# A helical minibinder on a ribosomal subunit interface protein

The surface covered by the binder was formed by two helices of the target and the loops leading into them, with a hydrophobic middle bordered by polar and charged groups. The target was a ribosomal subunit interface protein from Planctomycetaceae, possibly a single domain of it, and the binder had 73 residues. All structures and binding outcomes were computed from modelled interfaces, and none was measured.

Target sequence: MRVLCDIDKTLPTLVRPVAEQKTASKLDRFAESVEEVHVMVKDLNGPKGGIDTECQIRVRLRNMPPVIVQQRSESIGKALYNALERASRNVARSIEKQTQRLHGANRRLPRTA

Starting binder: NDYDNMSPEEKASMYFVAEFVRLELEDAAKKMQGSKDAKEVREAAKKIFAGKEVTPEVLKEAERLLKIFRALL

Predicted complex (target, then binder):
């Protein structure tokens, strides 16, 4: 599973290596289905003060539609944490739907010798 | 002290990591709901982060605690 992180350069230096490590750890159980994960973390506030961070995670899946989640938060850690949680749940749901579709298709298809 | 010698960039990085680990600790404690061990670990986590300064040593102790929590699950 390939993990790519695109981190706004205005954000603290450790955001990138932590995002890489935590994304890999969180999604590793789905590695057979996950081709690539793209994590984007953007600072929305600029000079206005207050922290408004957006984390988007795009998960490219084998033979399934991609999972895309987006999370905003006042804090960088919360934005990333919640985005990873949602991505994991949505990937699990997509895999479950794929399994049910294949199960239904097998019941409808005649066996051939 | 080590915190006073950290750059604003280093401080912001430490704060980010601490917040992420704090969220991980709370999630682990929720999964242990109803256990005496969960209550003890929650109190220990609260004590670790009670200080105003986040240092590499504070983070090392927080990660150690997280490993203990996860081993109990």
């Amino acid at each position: 599973m390939r993990v790519l992180c695109d981190i706004d350069k205005t954000l603290p230096t450790l955001v990138r290596p932590v995002a890489e490590q935590k994304t890999a750890s969180k999604l590793d159980r789905f590695a057979e289905s996950v081709e690539e994960v793209h994590v984007m973390v953007k600072d929305l506030n600029g000079p206005k003060g207050g922290i408004d961070t957006e984390c988007q995670i795009r998960v490219r899946l084998r033979n399934m539609p991609p999972v895309i989640v987006q999370q905003r938060s006042e804090s960088i850690g919360k934005a990333l944490y919640n985005a990873l949680e949602r991505a994991s749940r949505n990937v699990a749901r997509s895999i479950e739907k794929q399994t049910q579709r294949l199960h239904g298709a097998n019941r409808r298809l005649p066996r051939t010798a | 002290n080590d915190y006073d010698n950290m750059s604003p960039e280093e401080k912001a990085s430490m704060y980010f990591v601490a917040e992420f680990v704090r969220l991980e600790l709370e999630d682990a404690a929720k999964k242990m709901q109803g256990s005496k061990d969960a209550k003890e670990v929650r109190e220990a986590a609260k004590k670790i982060f009670a200080g105003k300064e986040v240092t590499p040593e504070v983070l090392k102790e927080a990660e150690r605690l997280l490993k203990i929590f996860r081993a109990l699950l």

The binder's first helix ran across this surface, from target Pro12 and Thr13 to target Lys22 and Tyr81. Each variant was built on the incumbent, the best design up to that point, and compared with it. All swaps were in the binder.

## The hydrophobic middle and its borders

Variant 1 combined F16M, L23F and D27K. Binder Phe16 had nestled among target Leu14, Val15, Val18, Ile76, Gly77 and Leu80, while binder Leu23 lay against target Lys78 and Tyr81 and binder Asp27 grazed Tyr81. These swaps were expected to weaken the complex greatly. No reliable binding arrangement emerged. Flexible methionine may have filled the hydrophobic patch less well than a ring, although the other swaps could have contributed.

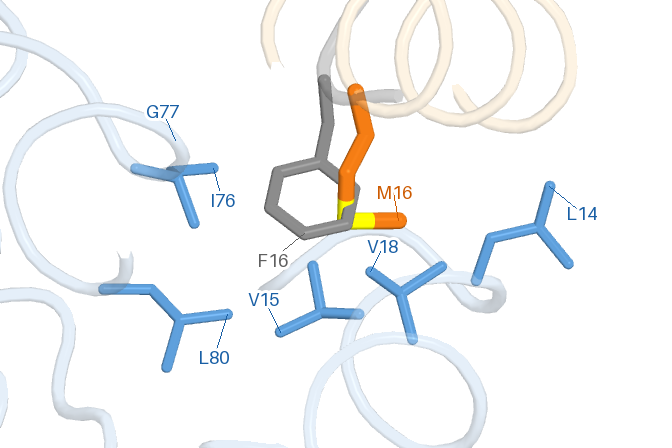
F16M overlaid on the earlier pose near target Leu14, Val18, Ile76 and Leu80, with the old side chain gray, the new one orange and target residues blue. Throughout, dashed lines are the polar contacts of just the one model drawn; the text follows the consensus of the predictions, so the two can differ.

Variant 2 carried A12Y and E63Q. Binder Ala12 had touched target Pro12, and binder Glu63, in helix 3, had brushed target Lys22. The predicted verdict was much worse binding. Tyr12 additionally reached target Ile76, but binder Ser13 lost its hydrogen bonds to the target backbone, Gln63 made no lasting contact, and binder Arg22 approached the similarly charged target Lys78. The bulky ring may have displaced the helix.

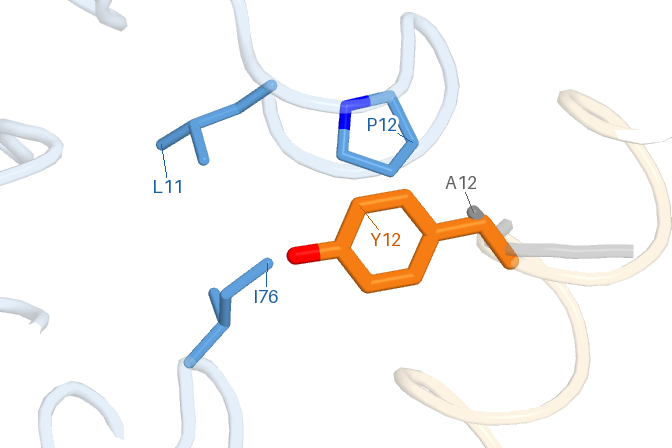
A12Y beside target Leu11, Pro12 and Ile76.

Variant 3 paired F20M with D27N. Binder Phe20 had contacted target Lys22, Gly77, Leu80, Tyr81 and Leu84, whereas Asp27 was peripheral. In the prediction, this was a large regression from the incumbent. The complex could not be modelled dependably, plausibly because methionine lacked the broad, flat face of the ring.

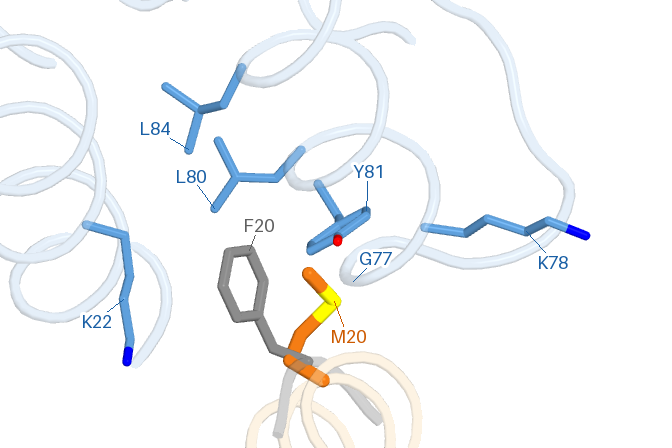
F20M overlaid on the earlier pose among target Lys22, Gly77, Leu80, Tyr81 and Leu84.

## The two ends of the binding helix

Variant 4 introduced E9K and A28V. Binder Glu9 had touched target Pro12 and hydrogen-bonded to the side chain and backbone of target Thr13; binder Ala28 had no persistent partner. When both swaps were introduced, predicted binding improved, and this variant became the incumbent. Binder Lys9 kept the Pro12 contact and bonded instead to the backbone of the target's own Lys9. Val28 stayed off the interface, and binder Arg70 came near target Lys22, a like charge. The new bond or better internal packing by valine may have helped, but the two were not separated.

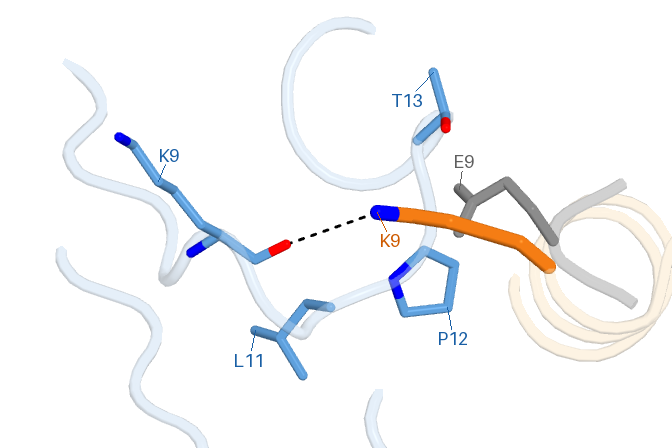
E9K beside target Lys9, Leu11, Pro12 and Thr13.

Variant 5 joined M14F to E24Y. Binder Met14 had only skimmed target Leu14, while binder Glu24 rested against target Tyr81 and formed a salt bridge with target Lys22. With these swaps, the model indicated, binding would weaken sharply. It gave no trustworthy placement of the binder. Loss of the charge pair was a plausible cause, since tyrosine could not replace the carboxylate.

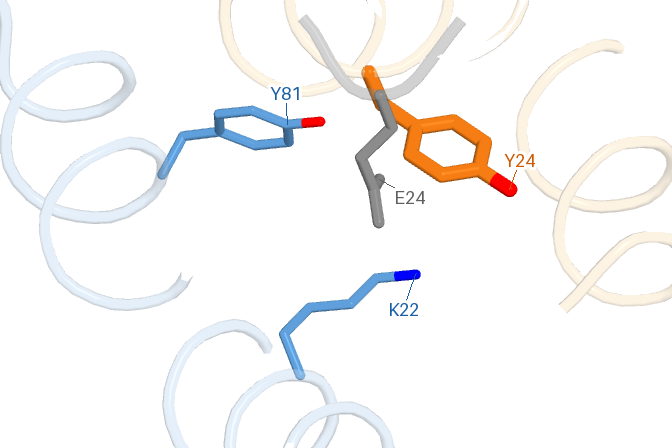
E24Y near target Lys22 and Tyr81.

## The surface around target Ser75 and Tyr81

Variant 6 comprised F20L, E24M and D27S. In the incumbent, binder Phe20 touched target Lys22, Leu80, Tyr81 and Leu84, Glu24 paired with Lys22, and Asp27 sat near the similarly negative target Glu85. Bearing these swaps, the binder was predicted to bind far less strongly. Its position was left uncertain. Any relief of repulsion at position 27 was apparently outweighed by removing both the ring and the salt bridge.

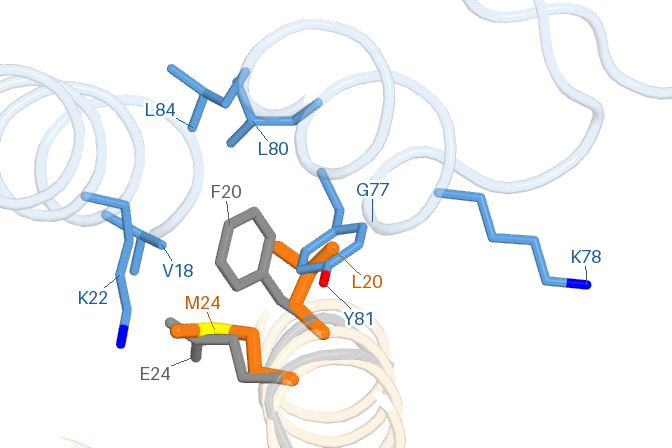
F20L and E24M overlaid on the earlier pose near target Lys22, Leu80, Tyr81 and Leu84.

Variant 7 made the swaps E19Q and L23Y. Binder Glu19 had lain against target Gly77 and Lys78, and Leu23 against Lys78 and Tyr81. The pair was expected to weaken the complex substantially. Yet both new residues hydrogen-bonded to target Ser75, and Tyr23 also touched Gly77, Lys78 and Tyr81. These contacts did not explain the result, though the loss of a negative charge near Lys78 may have mattered.

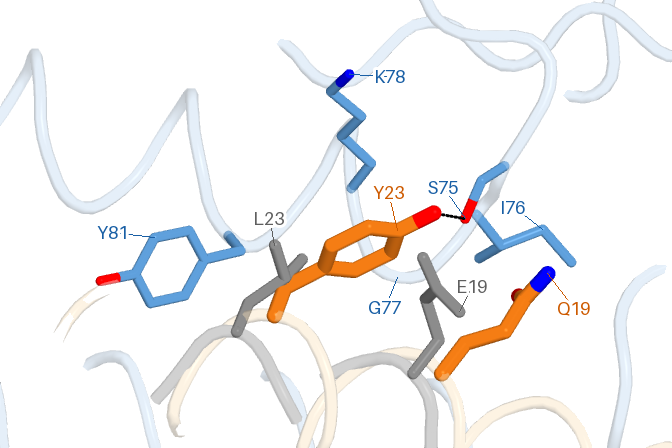
L23Y and E19Q near target Ser75, Gly77, Lys78 and Tyr81.

Variant 8 brought together K9D, F20Y and F69Y. Binder Lys9 had contacted target Lys9 and Pro12, Phe20 had occupied the patch around target Leu80 and Tyr81, and binder Phe69, in helix 3, had no regular target contact. The computed verdict was improved binding, and all three swaps were carried forward with Val28. Asp9 restored the hydrogen bonds to target Thr13. Tyr20 touched target Lys22, Gly77, Leu80 and Tyr81, while Tyr69 remained off the interface. Binder Arg70 no longer approached Lys22. The restored bonds, retained ring and reduced repulsion could all have contributed, so no single swap could be credited.

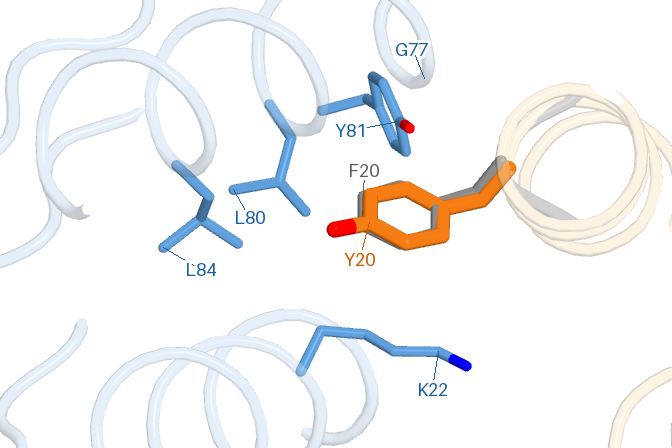
F20Y among target Lys22, Gly77, Leu80, Tyr81 and Leu84.

Variant 9 contained L23E, D27S and E63I. Binder Leu23 had leaned on target Lys78 and Tyr81, Asp27 was near target Glu85, and Glu63 by then formed a salt bridge with target Lys22. The modelled result was a steep regression from the incumbent. No credible complex was obtained. The swaps put a charge at a nonpolar contact and removed a charge pair, and either could have been costly.

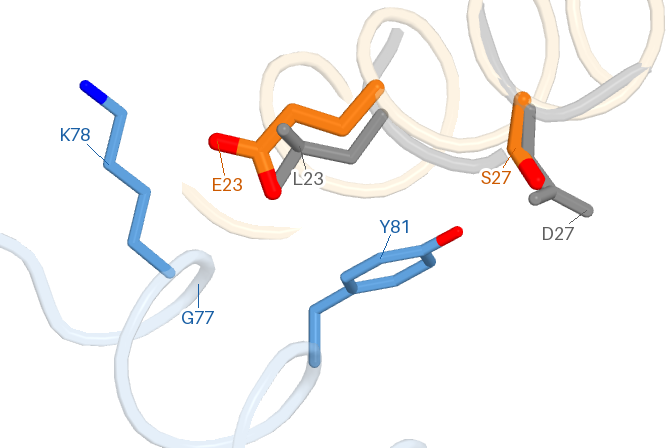
L23E and D27S overlaid on the earlier pose near target Gly77, Lys78 and Tyr81.

Variant 10 combined E19P, L23Q and E24I. In the incumbent, binder Glu19 hydrogen-bonded to target Ser75 and the Gly77 backbone, Leu23 touched target Lys78 and Tyr81, and Glu24 paired with target Lys22. When these swaps were made, predicted binding fell greatly. The binder's placement was unresolved. Both carboxylates were gone, and proline, which lacks a backbone amide hydrogen, probably disturbed the binding helix.

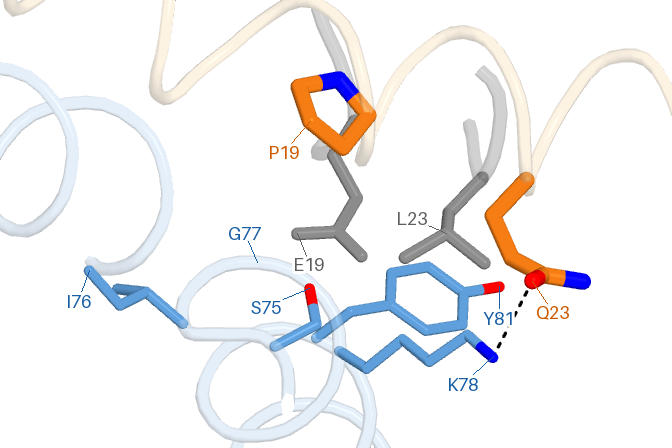
E19P and L23Q near target Ser75, Gly77, Lys78 and Tyr81.

## Polar contacts along the edges

Variant 11 carried D9S, E19T and D27F. Binder Asp9 had bonded to target Thr13 and Glu19 to target Ser75 and Gly77, while Asp27 neighboured target Glu85. The calculation suggested that binding would be much weaker with this set. It yielded no dependable interface. Small, neutral hydroxyl side chains may have been poor substitutes for the carboxylates at positions 9 and 19.

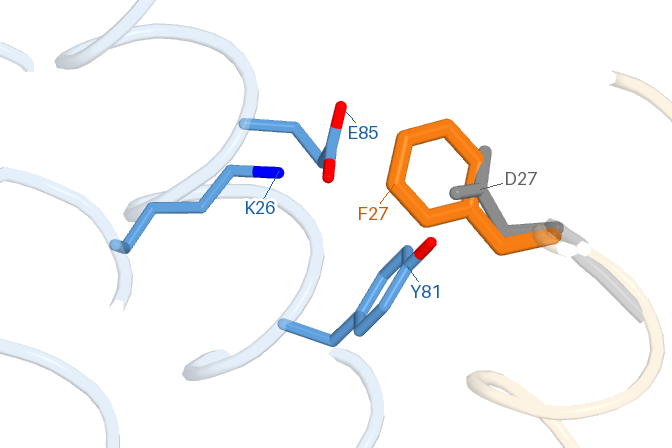
D27F overlaid on the earlier pose near target Lys26, Tyr81 and Glu85.

Variant 12 introduced S13T, E19R and Y20L. Binder Ser13 had hydrogen-bonded to the backbone of target Thr13 and Leu14, Glu19 to target Ser75 and Gly77, and Tyr20 had covered target Leu80 and Tyr81. So substituted, the binder was expected to bind far more weakly. No convincing arrangement was found. Threonine may have crowded the backbone contact, arginine placed positive charge near target Lys78, and leucine again removed the ring.

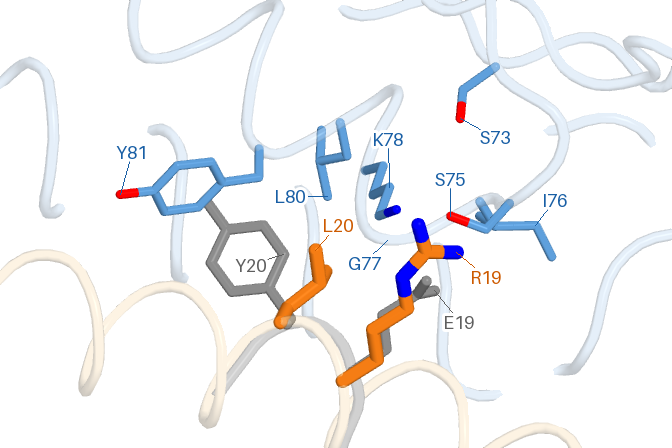
Y20L and E19R overlaid on the earlier pose near target Ser75, Gly77, Lys78, Leu80 and Tyr81.

Variant 13 paired A12R with M14Y. Binder Ala12 had touched target Pro12, and Met14 had glanced off target Leu14. These swaps were expected to leave the complex about as stable as before, and the incumbent was retained. Arg12 kept the Pro12 contact and bonded to the backbone of target Thr10, while Tyr14 settled against Leu14. Such exposed contacts probably added little. Size alone was therefore unlikely to explain variant 2, as long, flexible arginine was tolerated at position 12.

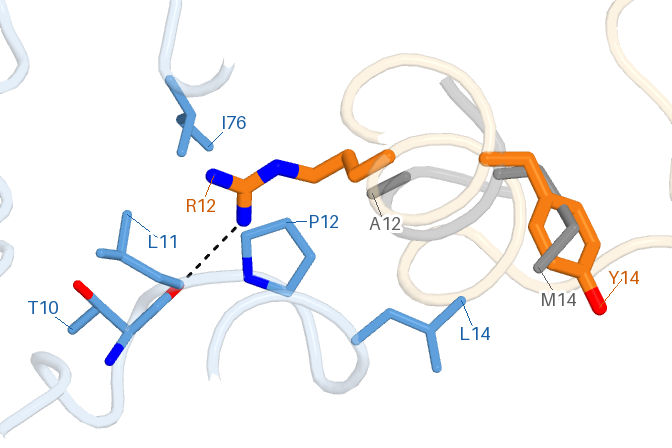
A12R and M14Y near target Thr10, Pro12, Leu14 and Ile76.

Variant 14 comprised E19V, L23V and E24T. Binder Glu19 had bonded to target Ser75 and Gly77, Leu23 had met target Lys78 and Tyr81, and Glu24 had paired with target Lys22. The predicted verdict was worse binding. Val19 touched Gly77, Val23 kept both of leucine's partners, and Thr24 touched Tyr81, but the glutamates' hydrogen bonds and salt bridge were lost. Binder Asp27 gained a hydrogen bond to Tyr81 and binder Lys31 a salt bridge with target Glu85, apparently without fully compensating.

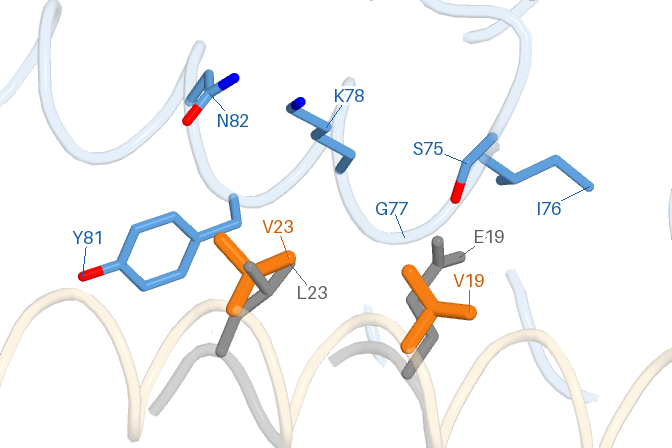
E19V and L23V near target Ser75, Gly77, Lys78 and Tyr81.

## The patch between target Val15 and Ile76

Variant 15 joined F16A, V17W and D27Y. Binder Phe16 had contacted target Val15, Val18, Ile76, Gly77 and Leu80, Val17 had touched target Leu14, and Asp27 lay near target Glu85. The prediction placed this variant far behind the incumbent. Its binding geometry was undetermined. Alanine presumably left a cavity that a tryptophan at the next position could not fill.

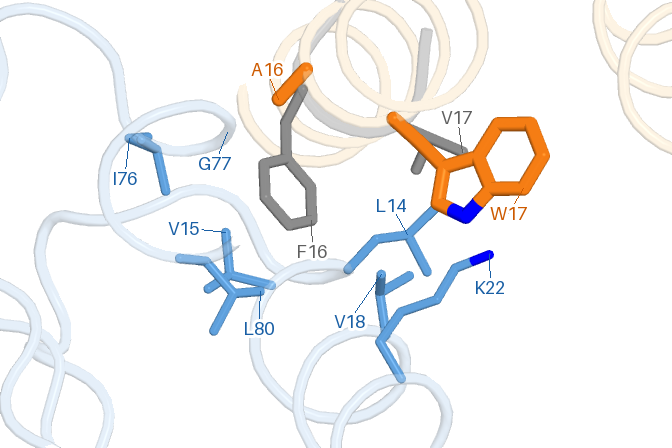
F16A and V17W overlaid on the earlier pose near target Leu14, Val15, Val18, Ile76 and Leu80.

Variant 16 contained F16L, E19R and D27E. Binder Phe16 had filled the same patch, Glu19 had bonded to target Ser75 and Gly77, and Asp27 had bordered target Glu85. When the three were introduced, modelled binding weakened severely. No reliable complex resulted. Leucine offered less surface than the ring, and the charge reversal at position 19 may have compounded the loss.

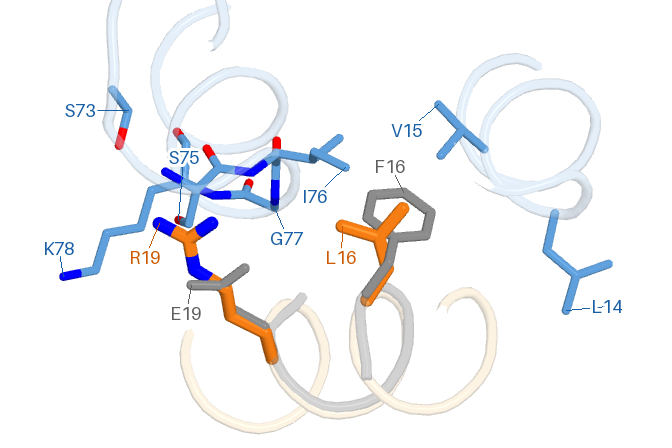
F16L and E19R overlaid on the earlier pose near target Leu14, Val15, Ser75, Ile76 and Lys78.

Variant 17 combined F16M, E19S and L23W. Binder Phe16, Glu19 and Leu23 had together spanned the target surface from Val15 past Ser75 to Tyr81. With these swaps, binding was projected to be far weaker. The binder again could not be placed with confidence. Serine was probably too short to replace glutamate, and a large ring at position 23 apparently did not make up for the one lost at 16.

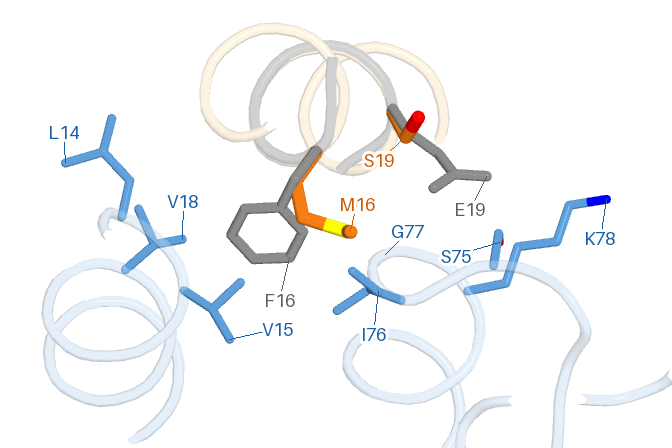
F16M and E19S overlaid on the earlier pose near target Val15, Val18, Ser75, Ile76 and Gly77.

## The whole interface

The best design was variant 8, which differed from the start by E9D, F20Y, A28V and F69Y. Its interface was modelled with confidence, and its predicted binding was far better than that of the starting binder.

Final binder: NDYDNMSPDEKASMYFVAEYVRLELEDVAKKMQGSKDAKEVREAAKKIFAGKEVTPEVLKEAERLLKIYRALL

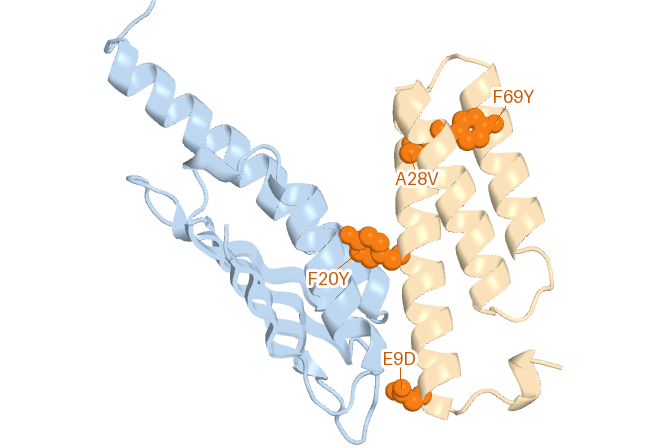
The final complex, with the target pale blue, the binder pale orange and side chains that differ from the start as orange spheres.

Because swaps always came in groups, the preferences at individual positions remained inferences. The predictions favored two aromatic binder residues at the centre: phenylalanine at 16, against target Val15, Val18, Ile76 and Leu80, and tyrosine or phenylalanine at 20, against target Lys22, Leu80 and Tyr81. Moderately sized nonpolar side chains flanked them, with Val17 on target Leu14 and Leu23 on target Lys78 and Tyr81.

At the edges, the predictions favored binder Ser13 for the target backbone at Thr13 and Leu14, Glu19 for target Ser75 and Gly77, and Glu24 and Glu63 for target Lys22. Binder position 9 was more permissive, as lysine and aspartate each appeared in an improved variant, with aspartate bonding to target Thr13 in the best. Arginine at 12 and tyrosine at 14 were tolerated together without evident gain.

The predictions disfavored variants that replaced either central ring with a non-aromatic side chain, removed the carboxylate at 19, 24 or 63, or put a large ring at 12 or 23. Binder Asp27 still lay near target Glu85, but no variant that replaced it was predicted to bind better. Extra contacts at the rim did not appear to repay the loss of established ones.